# Fitting a minibinder to the B chain of heat-labile enterotoxin IIA

A phenylalanine stands near the end of a helix in the B chain of Yersinia heat-labile enterotoxin IIA, its aromatic ring neighbored by leucine, threonine and aspartate. A three-helix minibinder of 67 residues was modelled against this site. All structures and outcomes here were computed rather than measured, and only experiments could confirm these predictions.

Target sequence: MNYKKLMISIVLGMTIVSGHANAEASKIFKEKCNQTTATLQEGIRISKYYSDTNTGHEGVFFVDSDSKTWTLPSGRDYPDDILTIEQRKIAMAAFLTDMKVNVCAKNKVVWSIELDNE

Starting binder: QYFFEVNDEDRREVKSIFRELMRLAEAGDPENDEKIEELLEQLRKVLDKMGFKDEFDFLIAILEQYQ

Here is the predicted structure of the unmutated complex.
């Protein structure tokens, strides 16, 4: 009841601002990626999302619609880093909903990720 | 070796429900409040069956922030 009214109110407000903020977020995302040695890739669709505990191949990964595999930072390399958890959540959400993502990555290792509503 | 993969049929169902939720939320019509509740319950049930109960809350947060 309160959850429904809160969700509707927040989504309406965010939709109005996010329509332009999504474009602005992509601009900020590009600017920050360009300040690094990583490369920007836009509009990636995620076709598979998996984890592997096989020795020598450990990690969390996604496969894009062009069959390229991307590595999401794992807790082993970033222990207790809430930002790597949020990156994996964004990728999982995009995978589950078939929304596109923009990534800033080096050697297919994701440094930054955002949803792309376009 | 231990793989985690999502069933394609279930993923398509989640996609369909989530896109309808986005459409209804963007329309902002109070007459859709009952339908939105129904879709949210359907989404929760599918995600729970898939083992993604926590992702329900995250998808709601995305609706709140990225629409």
């Amino acid at each position: 009841m309160n959850y429904k009214k809160l969700m509707i109110s927040i989504v309406l407000g965010m939709t109005i601002v996010s329509g332009h903020a999504n474009a602005e977020a992509s601009k900020i995302f590009k600017e920050k990626c360009n300040q690094t040695t990583a490369t920007l890739q836009e509009g990636i669709r995620i076709s598979k999302y998996y984890s592997d505990t096989n020795t020598g191949h450990e990690g969390v990964f996604f496969v894009d619609s062009d069959s390229k595999t991307w590595t999401l930072p794992s807790g082993r390399d970033y222990p207790d880093d809430i930002l790597t958890i949020e990156q994996r959540k964004i990728a999982m959400a995009a995978f589950l909903t078939d929304m596109k993502v923009n990534v800033c990555a080096k050697n297919k290792v994701v440094w930054s990720i955002e949803l792309d509503n376009e | 070796q231990y793989f985690f993969e999502v069933n394609d049929e279930d993923r398509r169902e989640v996609k369909s429900i989530f896109r309808e939720l986005m459409r209804l939320a963007e329309a902002g019509d109070p007459e859709n409040d009952e339908k939105i509740e129904e879709l949210l319950e359907q989404l929760r049930k599918v995600l729970d069956k898939m083992g993604f109960k926590d992702e329900f809350d995250f998808l709601i947060a995305i609706l709140e922030q990225y629409q």

Initially, the binder's first and third helices lay against target Lys89 through Asp98, including that phenylalanine, Phe95. Each design was made from the best design so far and compared with it. Mutated residues belong to the binder, and the partners they touch belong to the target.

## Design 1: K15N, E26W, Q65W

Lys15, in helix 1, lay against Thr97 and formed a salt bridge with Asp98. Glu26 touched Thr15, and Gln65 had no stable partner. The mutations were expected to reduce affinity. No reliable binding geometry emerged, leaving the cause open.

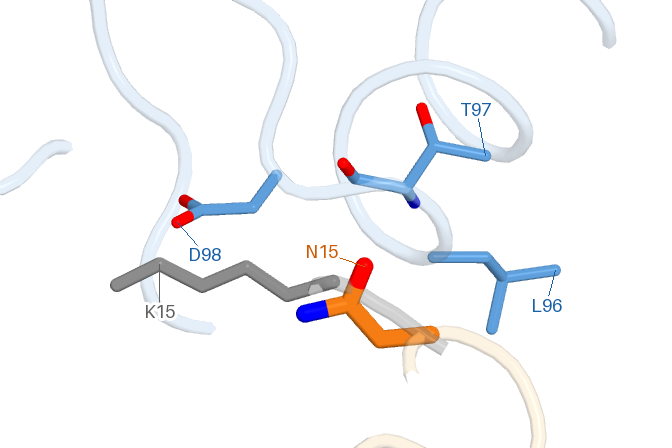
K15N beside target Leu96, Thr97 and Asp98, with the old side chain gray, the new one orange and target residues blue. Only one of the repeated predictions is pictured each time, with dashes for its possible hydrogen bonds; the text goes by what most predictions agree on, which may be fewer bonds.

## Design 2: L47K, Q67M

Leu47, in helix 2, grazed Leu96, while the terminal Gln67 made no lasting contact. A large predicted loss followed, and the binder could not be placed reliably. Lysine may have been a poor substitute in a nonpolar setting.

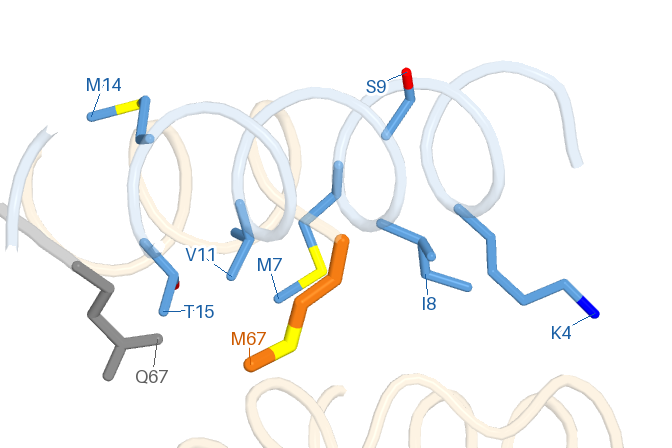
Q67M, overlaid on the earlier pose, near target Met7, Val11 and Met14.

## Design 3: F18L, F52T, F58Y

Phe18 in helix 1 rested on Thr97. In helix 3, Phe52 covered Met92 and Leu96, and Phe58 met Lys89. Replacing them was predicted to be severely damaging. The pose was uncertain, but small, polar threonine plausibly offered too little cover for Met92 and Leu96.

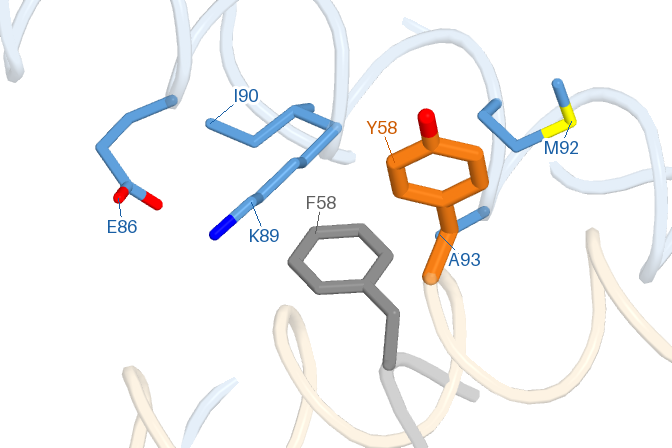
F58Y near target Lys89, Ile90 and Ala93.

## Design 4: K15Y, A25V, D33L, E64Y

Lys15 engaged Thr97 and Asp98, Ala25 brushed Val11, Asp33 met Lys4, and Glu64 lay against Met14. This design underperformed in silico. Its placement was too uncertain to show which of the larger or less polar side chains was responsible.

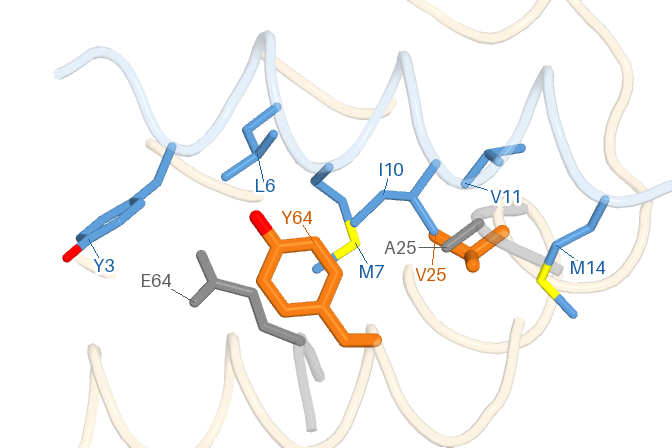
E64Y and A25V near target Met7, Val11 and Met14.

## Design 5: F18Y, R19T

Phe18 contacted Thr97, and neighboring Arg19 only skimmed Thr97 and Asp98. The pair was predicted to impair binding and gave no dependable pose. An added hydroxyl may have crowded the ring's site, or the charge near Asp98 may have been missed.

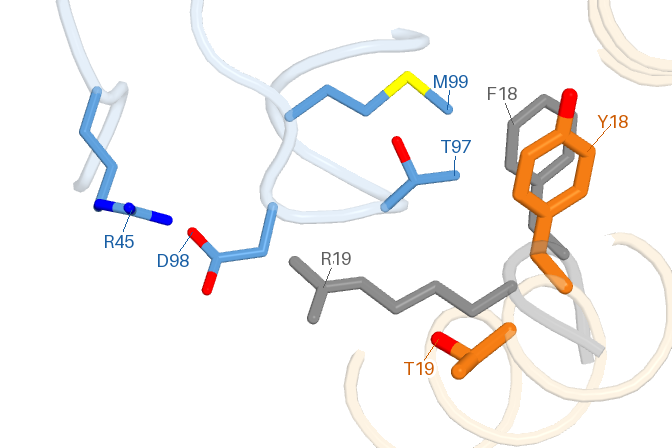
F18Y and R19T beside target Arg45, Thr97, Asp98 and Met99.

## Design 6: L47Y, F58R, Q65F

Leu47 lightly touched Leu96, Phe58 leaned on Lys89, and Gln65 lacked a regular partner. Affinity was expected to fall sharply, and the binding mode was unresolved. Arginine could have repelled Lys89, although this was also another large setback involving Leu47.

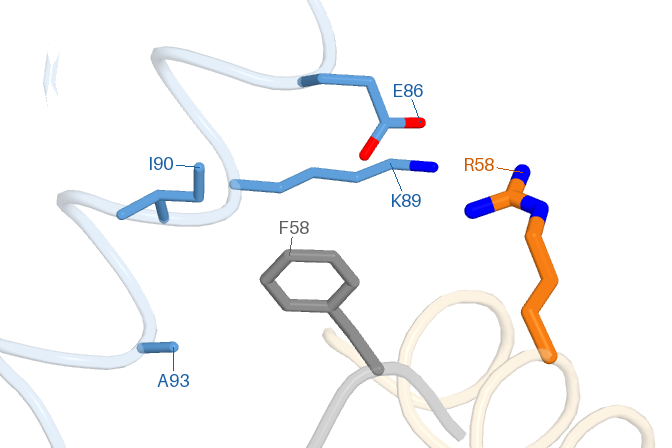
F58R, overlaid on the earlier pose, near target Glu86, Lys89 and Ile90.

## Design 7: F3M, F18M, F58D, E64W

Phe3, in the binder's opening loop, touched Tyr50. Phe18 met Thr97, Phe58 met Lys89, and Glu64 met Met14. The result was a predicted loss. Aspartate could in principle pair with Lys89, but no trustworthy complex supported that idea.

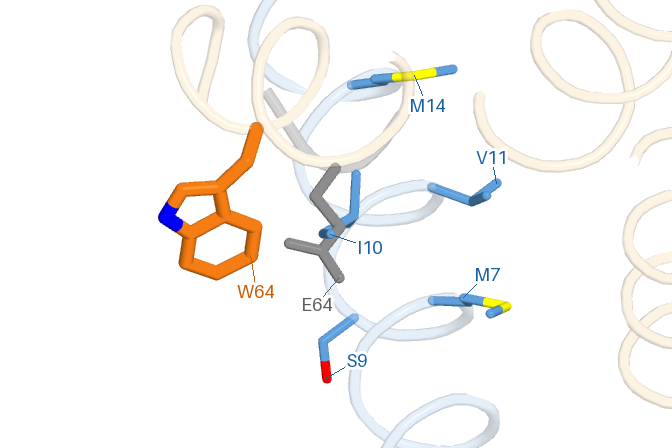
E64W near target Ile10, Val11 and Met14.

## Design 8: L40Y, F56D, E64D, Q67D

Leu40 grazed Tyr3 and Glu64 contacted Met14, whereas Phe56 and Gln67 had no consistent partners. The set was predicted to be damaging, and the binder's position remained unclear. Aspartate favors helices poorly, so it may have unsettled helix 3.

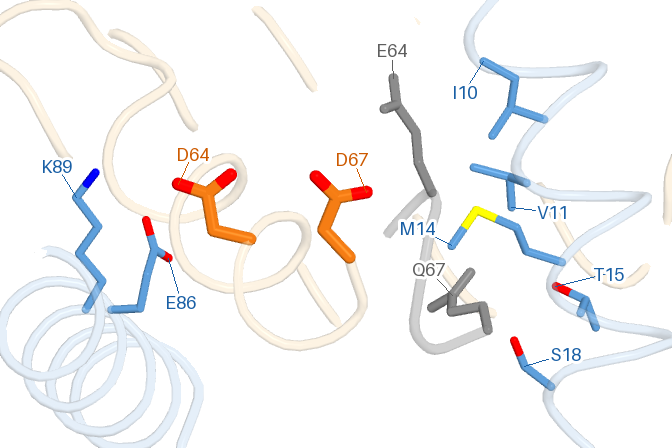
Q67D and E64D, overlaid on the earlier pose, near target Met14, Thr15 and Lys89.

## Design 9: V14I, F56I, I62L, Q65R

Val14 sat against Leu96 and Ile62 against Leu115, while Phe56 and Gln65 made no persistent contact. These mutations were expected to reduce affinity. Even conservative exchanges can spoil a close fit, but without a credible pose that remained conjecture.

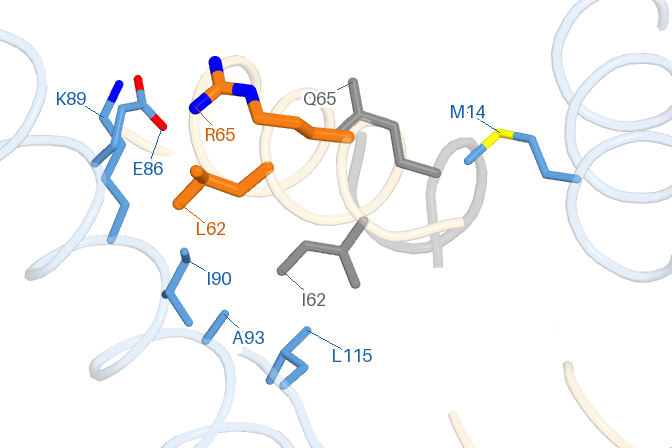
I62L and Q65R, overlaid on the earlier pose, near target Lys89, Ala93 and Leu115.

## Design 10: R11V, E26L, L40Y, F58R

Arg11, in helix 1, hydrogen-bonded to the backbones of Ile46 and Phe95, lay against Phe95 and paired with Asp98. Glu26 touched Thr15, Leu40 brushed Tyr3, and Phe58 met Lys89. Binding was predicted to be greatly impaired, with no convincing pose. Valine cannot supply arginine's polar interactions, a likely contributor.

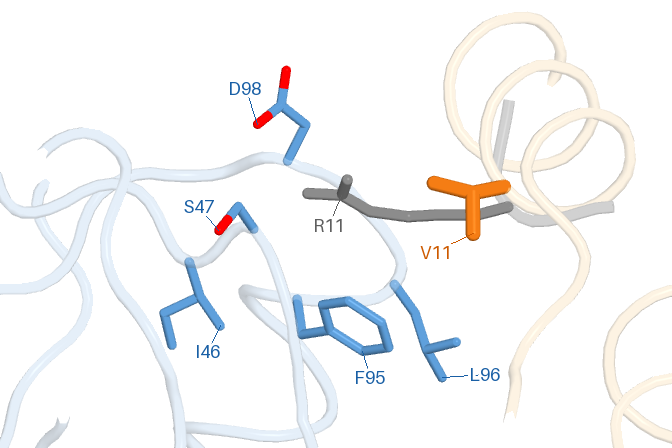
R11V, overlaid on the earlier pose, beside target Ile46, Phe95 and Asp98.

## Design 11: F4G, M50I, E55M, E64A

Phe4 skimmed the strand from Tyr49 to Ser51, and Met50 grazed Leu96. In helix 3, Glu55 lay on Met92 and Leu96, and Glu64 on Met14. The combination was expected to enhance affinity and became the best design so far.

The binder shifted, and Met55 spread across Lys89, Met92, Ala93 and Leu96. Removing a carboxylate from this largely nonpolar patch probably helped, though no mutation was tested alone. Ala64 lightly touched Ile10, Val11 and Met14, Ile50 still grazed Leu96, and Gly4 had no steady partner. Binder Tyr66 gained contact with Met99 and Asn117.

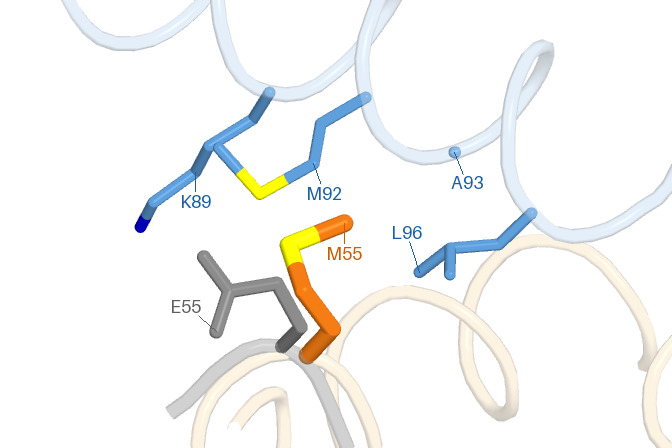
E55M among target Lys89, Met92, Ala93 and Leu96.

## Design 12: F3A, M22R, F58V

Phe3 now touched Ser51, Met22 had no stable partner, and Phe58 covered Lys89, Ile90 and Ala93. This design outperformed its parent in silico and was carried forward.

The pose moved again. Val58 met Met14 and Lys89, Ala3 only brushed the strand, and Arg22 found no lasting partner. Binder Asp33 gained a hydrogen bond and packing with Tyr3, and binder Asp57 reached Ile10, while binder Tyr66 left Met99. A compact, nonpolar residue at 58 may have let the binder settle toward the target's N-terminal helix.

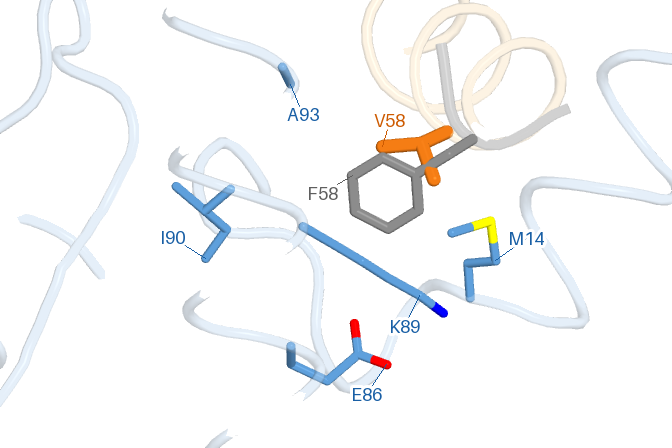
F58V near target Met14, Lys89 and Ala93.

## Design 13: G4A, E5R, R11Q, F56Q

Gly4 brushed Tyr49 and Phe95, Glu5 had no regular contact, and Phe56 grazed Leu6. Arg11 still engaged Ile46, Phe95 and Asp98. The predicted loss was large.

Gln11 kept the Phe95 contacts but lost the Ile46 hydrogen bond and Asp98 salt bridge, suggesting that arginine's reach and charge mattered. Gln56 left Leu6, and binder Phe18 left Met99. Ala4 merely skimmed the strand, and Arg5 remained unengaged.

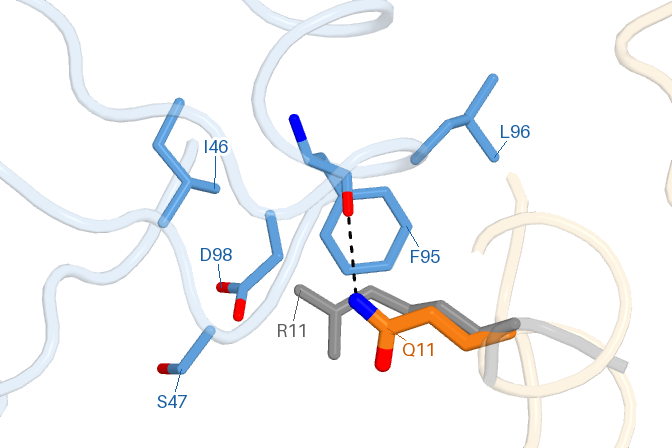
R11Q beside target Ile46, Phe95 and Asp98.

## Design 14: Y2Q, A64V

Tyr2 lay along Tyr50, Ser51 and Asp52, and Ala64 sat against Met7. These mutations were predicted to impair binding. Neither replacement held a steady contact, and binder Asp33 lost its interactions with Tyr3 and Lys4. Branched valine may have fitted poorly where alanine had allowed a close approach.

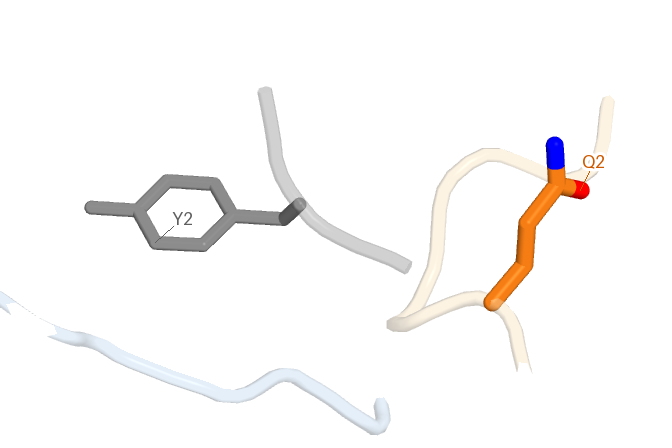
Y2Q, with the old binder overlaid on the new pose and no target residue near enough to draw.

## Design 15: K15I, A25L

Lys15 contacted Asp98 and formed a salt bridge with it, while Ala25, further along helix 1, had no stable partner. The pair was predicted to be advantageous and became the best design so far.

Ile15 rested on Thr97 and Asp98, and Leu25 reached Tyr3 and Met7. Binder Arg19 took over the Asp98 salt bridge, despite approaching the like-charged Arg45. Binder Glu37 gained contact with Asn2, while binder Asp33 lost its bridge to Lys4 and binder Ile60 left Leu6. Added nonpolar packing, with Asp98 still paired, probably explained the gain.

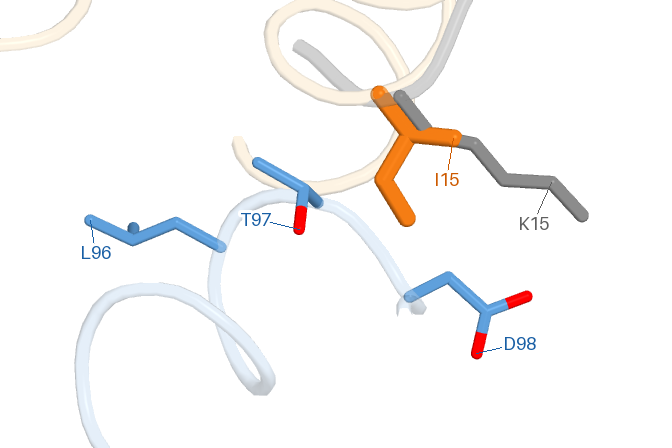
K15I beside target Leu96, Thr97 and Asp98.

## Design 16: R11W, E37Q, I62M, A64W

Arg11 lay against Phe95 and hydrogen-bonded to the Ile46 and Phe95 backbones. Glu37 touched Asn2 and bonded to the Tyr3 backbone, Ile62 met Met99 and Leu115, and Ala64 met Met7. Affinity was expected to drop steeply, and no reliable complex emerged. Tryptophan probably could neither reproduce arginine's hydrogen bonds nor fit alanine's space.

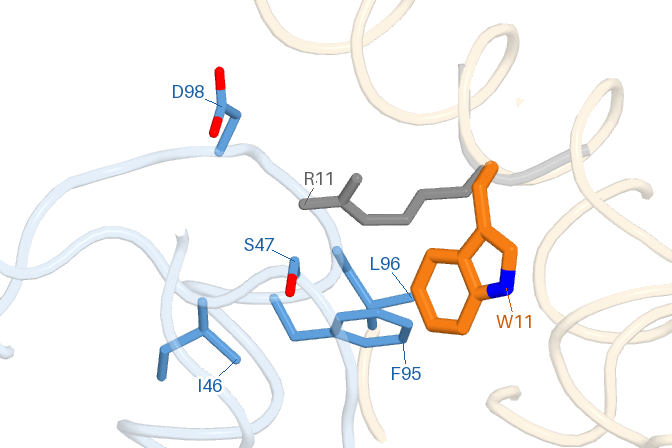
R11W, overlaid on the earlier pose, beside target Ile46, Phe95 and Asp98.

## Design 17: Q1N, Y2N, D57P

Gln1 brushed Ser51, Asp52 and Asn54, Tyr2 touched Tyr50, and Asp57 met Ile10. The mutations were predicted to be tolerated, with little change, and were not retained.

Asn1 grazed Met92, Asn2 had no steady partner, Pro57 kept the Ile10 contact, and binder Asp33 regained its bridge to Lys4. The ring at position 2 seemed dispensable, pointing toward A64V as the likelier liability in design 14.

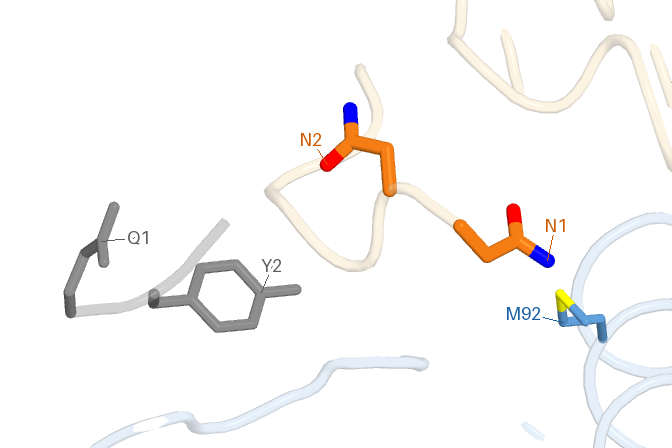
Y2N and Q1N near target Met92, with the old binder overlaid on the new pose.

## Design 18: Q1N, Y2N, D8P, F52L

Gln1 again skimmed the region around Ser51, Tyr2 touched Tyr50, and Asp8 had no lasting partner. Phe52 covered Met92, Phe95 and Leu96. Predicted binding was essentially unchanged, and the best design so far stood.

Both asparagines hydrogen-bonded to Ser51, and Pro8 remained unengaged. Leu52 kept Met92 and Leu96 but lost Phe95, while binder Leu47 left Leu96. Leucine apparently preserved enough nonpolar cover, perhaps aided by the new hydrogen bonds.

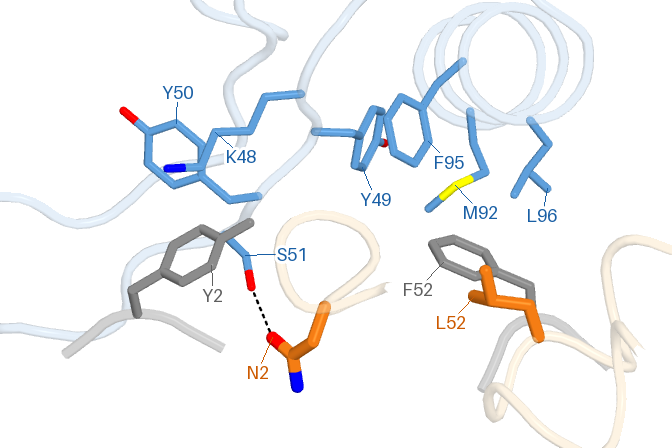
F52L and Y2N near target Tyr50, Ser51, Met92 and Leu96.

## The resulting binder

Design 15 was the best overall, with a confidently modelled interface and a large predicted gain over the start. It carried F3A, F4G, K15I, M22R, A25L, M50I, E55M, F58V and E64A.

Final binder: QYAGEVNDEDRREVISIFRELRRLLEAGDPENDEKIEELLEQLRKVLDKIGFKDMFDVLIAILAQYQ

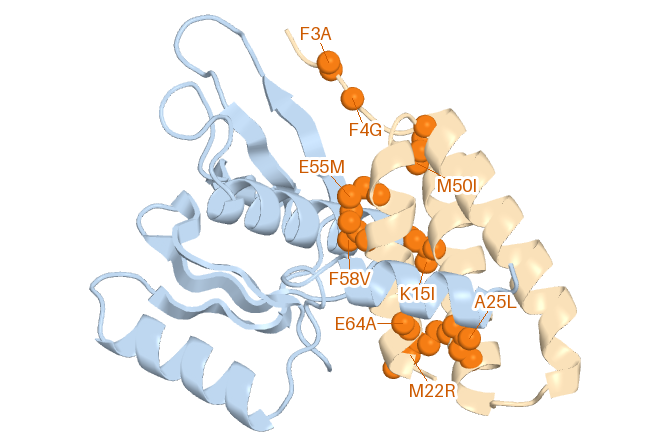
The final complex, with the target pale blue, the binder pale orange and side chains that differ from the start as orange spheres.

## What the target wants

The predictions favored nonpolar cover over target Met92 through Thr97, supplied by binder Val14, Ile15, Phe18, Leu47, Met55, Leu59 and a sizable hydrophobic residue at 52. They also favored binder Arg11 bonding to the Ile46 and Phe95 backbones, and a positive partner for target Asp98, ultimately binder Arg19.

On the target's N-terminal helix, the preferred model placed binder Leu25 and Ile60 against Met7, with binder Asp33 and Glu37 hydrogen-bonding to Tyr3. Compact side chains were favored in helix 3, valine at 58 and alanine at 64, beside binder Ile62 on target Met99 and Leu115.

The predictions argued against replacing binder Arg11, Phe18 or Leu47, placing charge at 58, or enlarging Ala64. Because mutations always came in groups, each of these preferences remained an inference.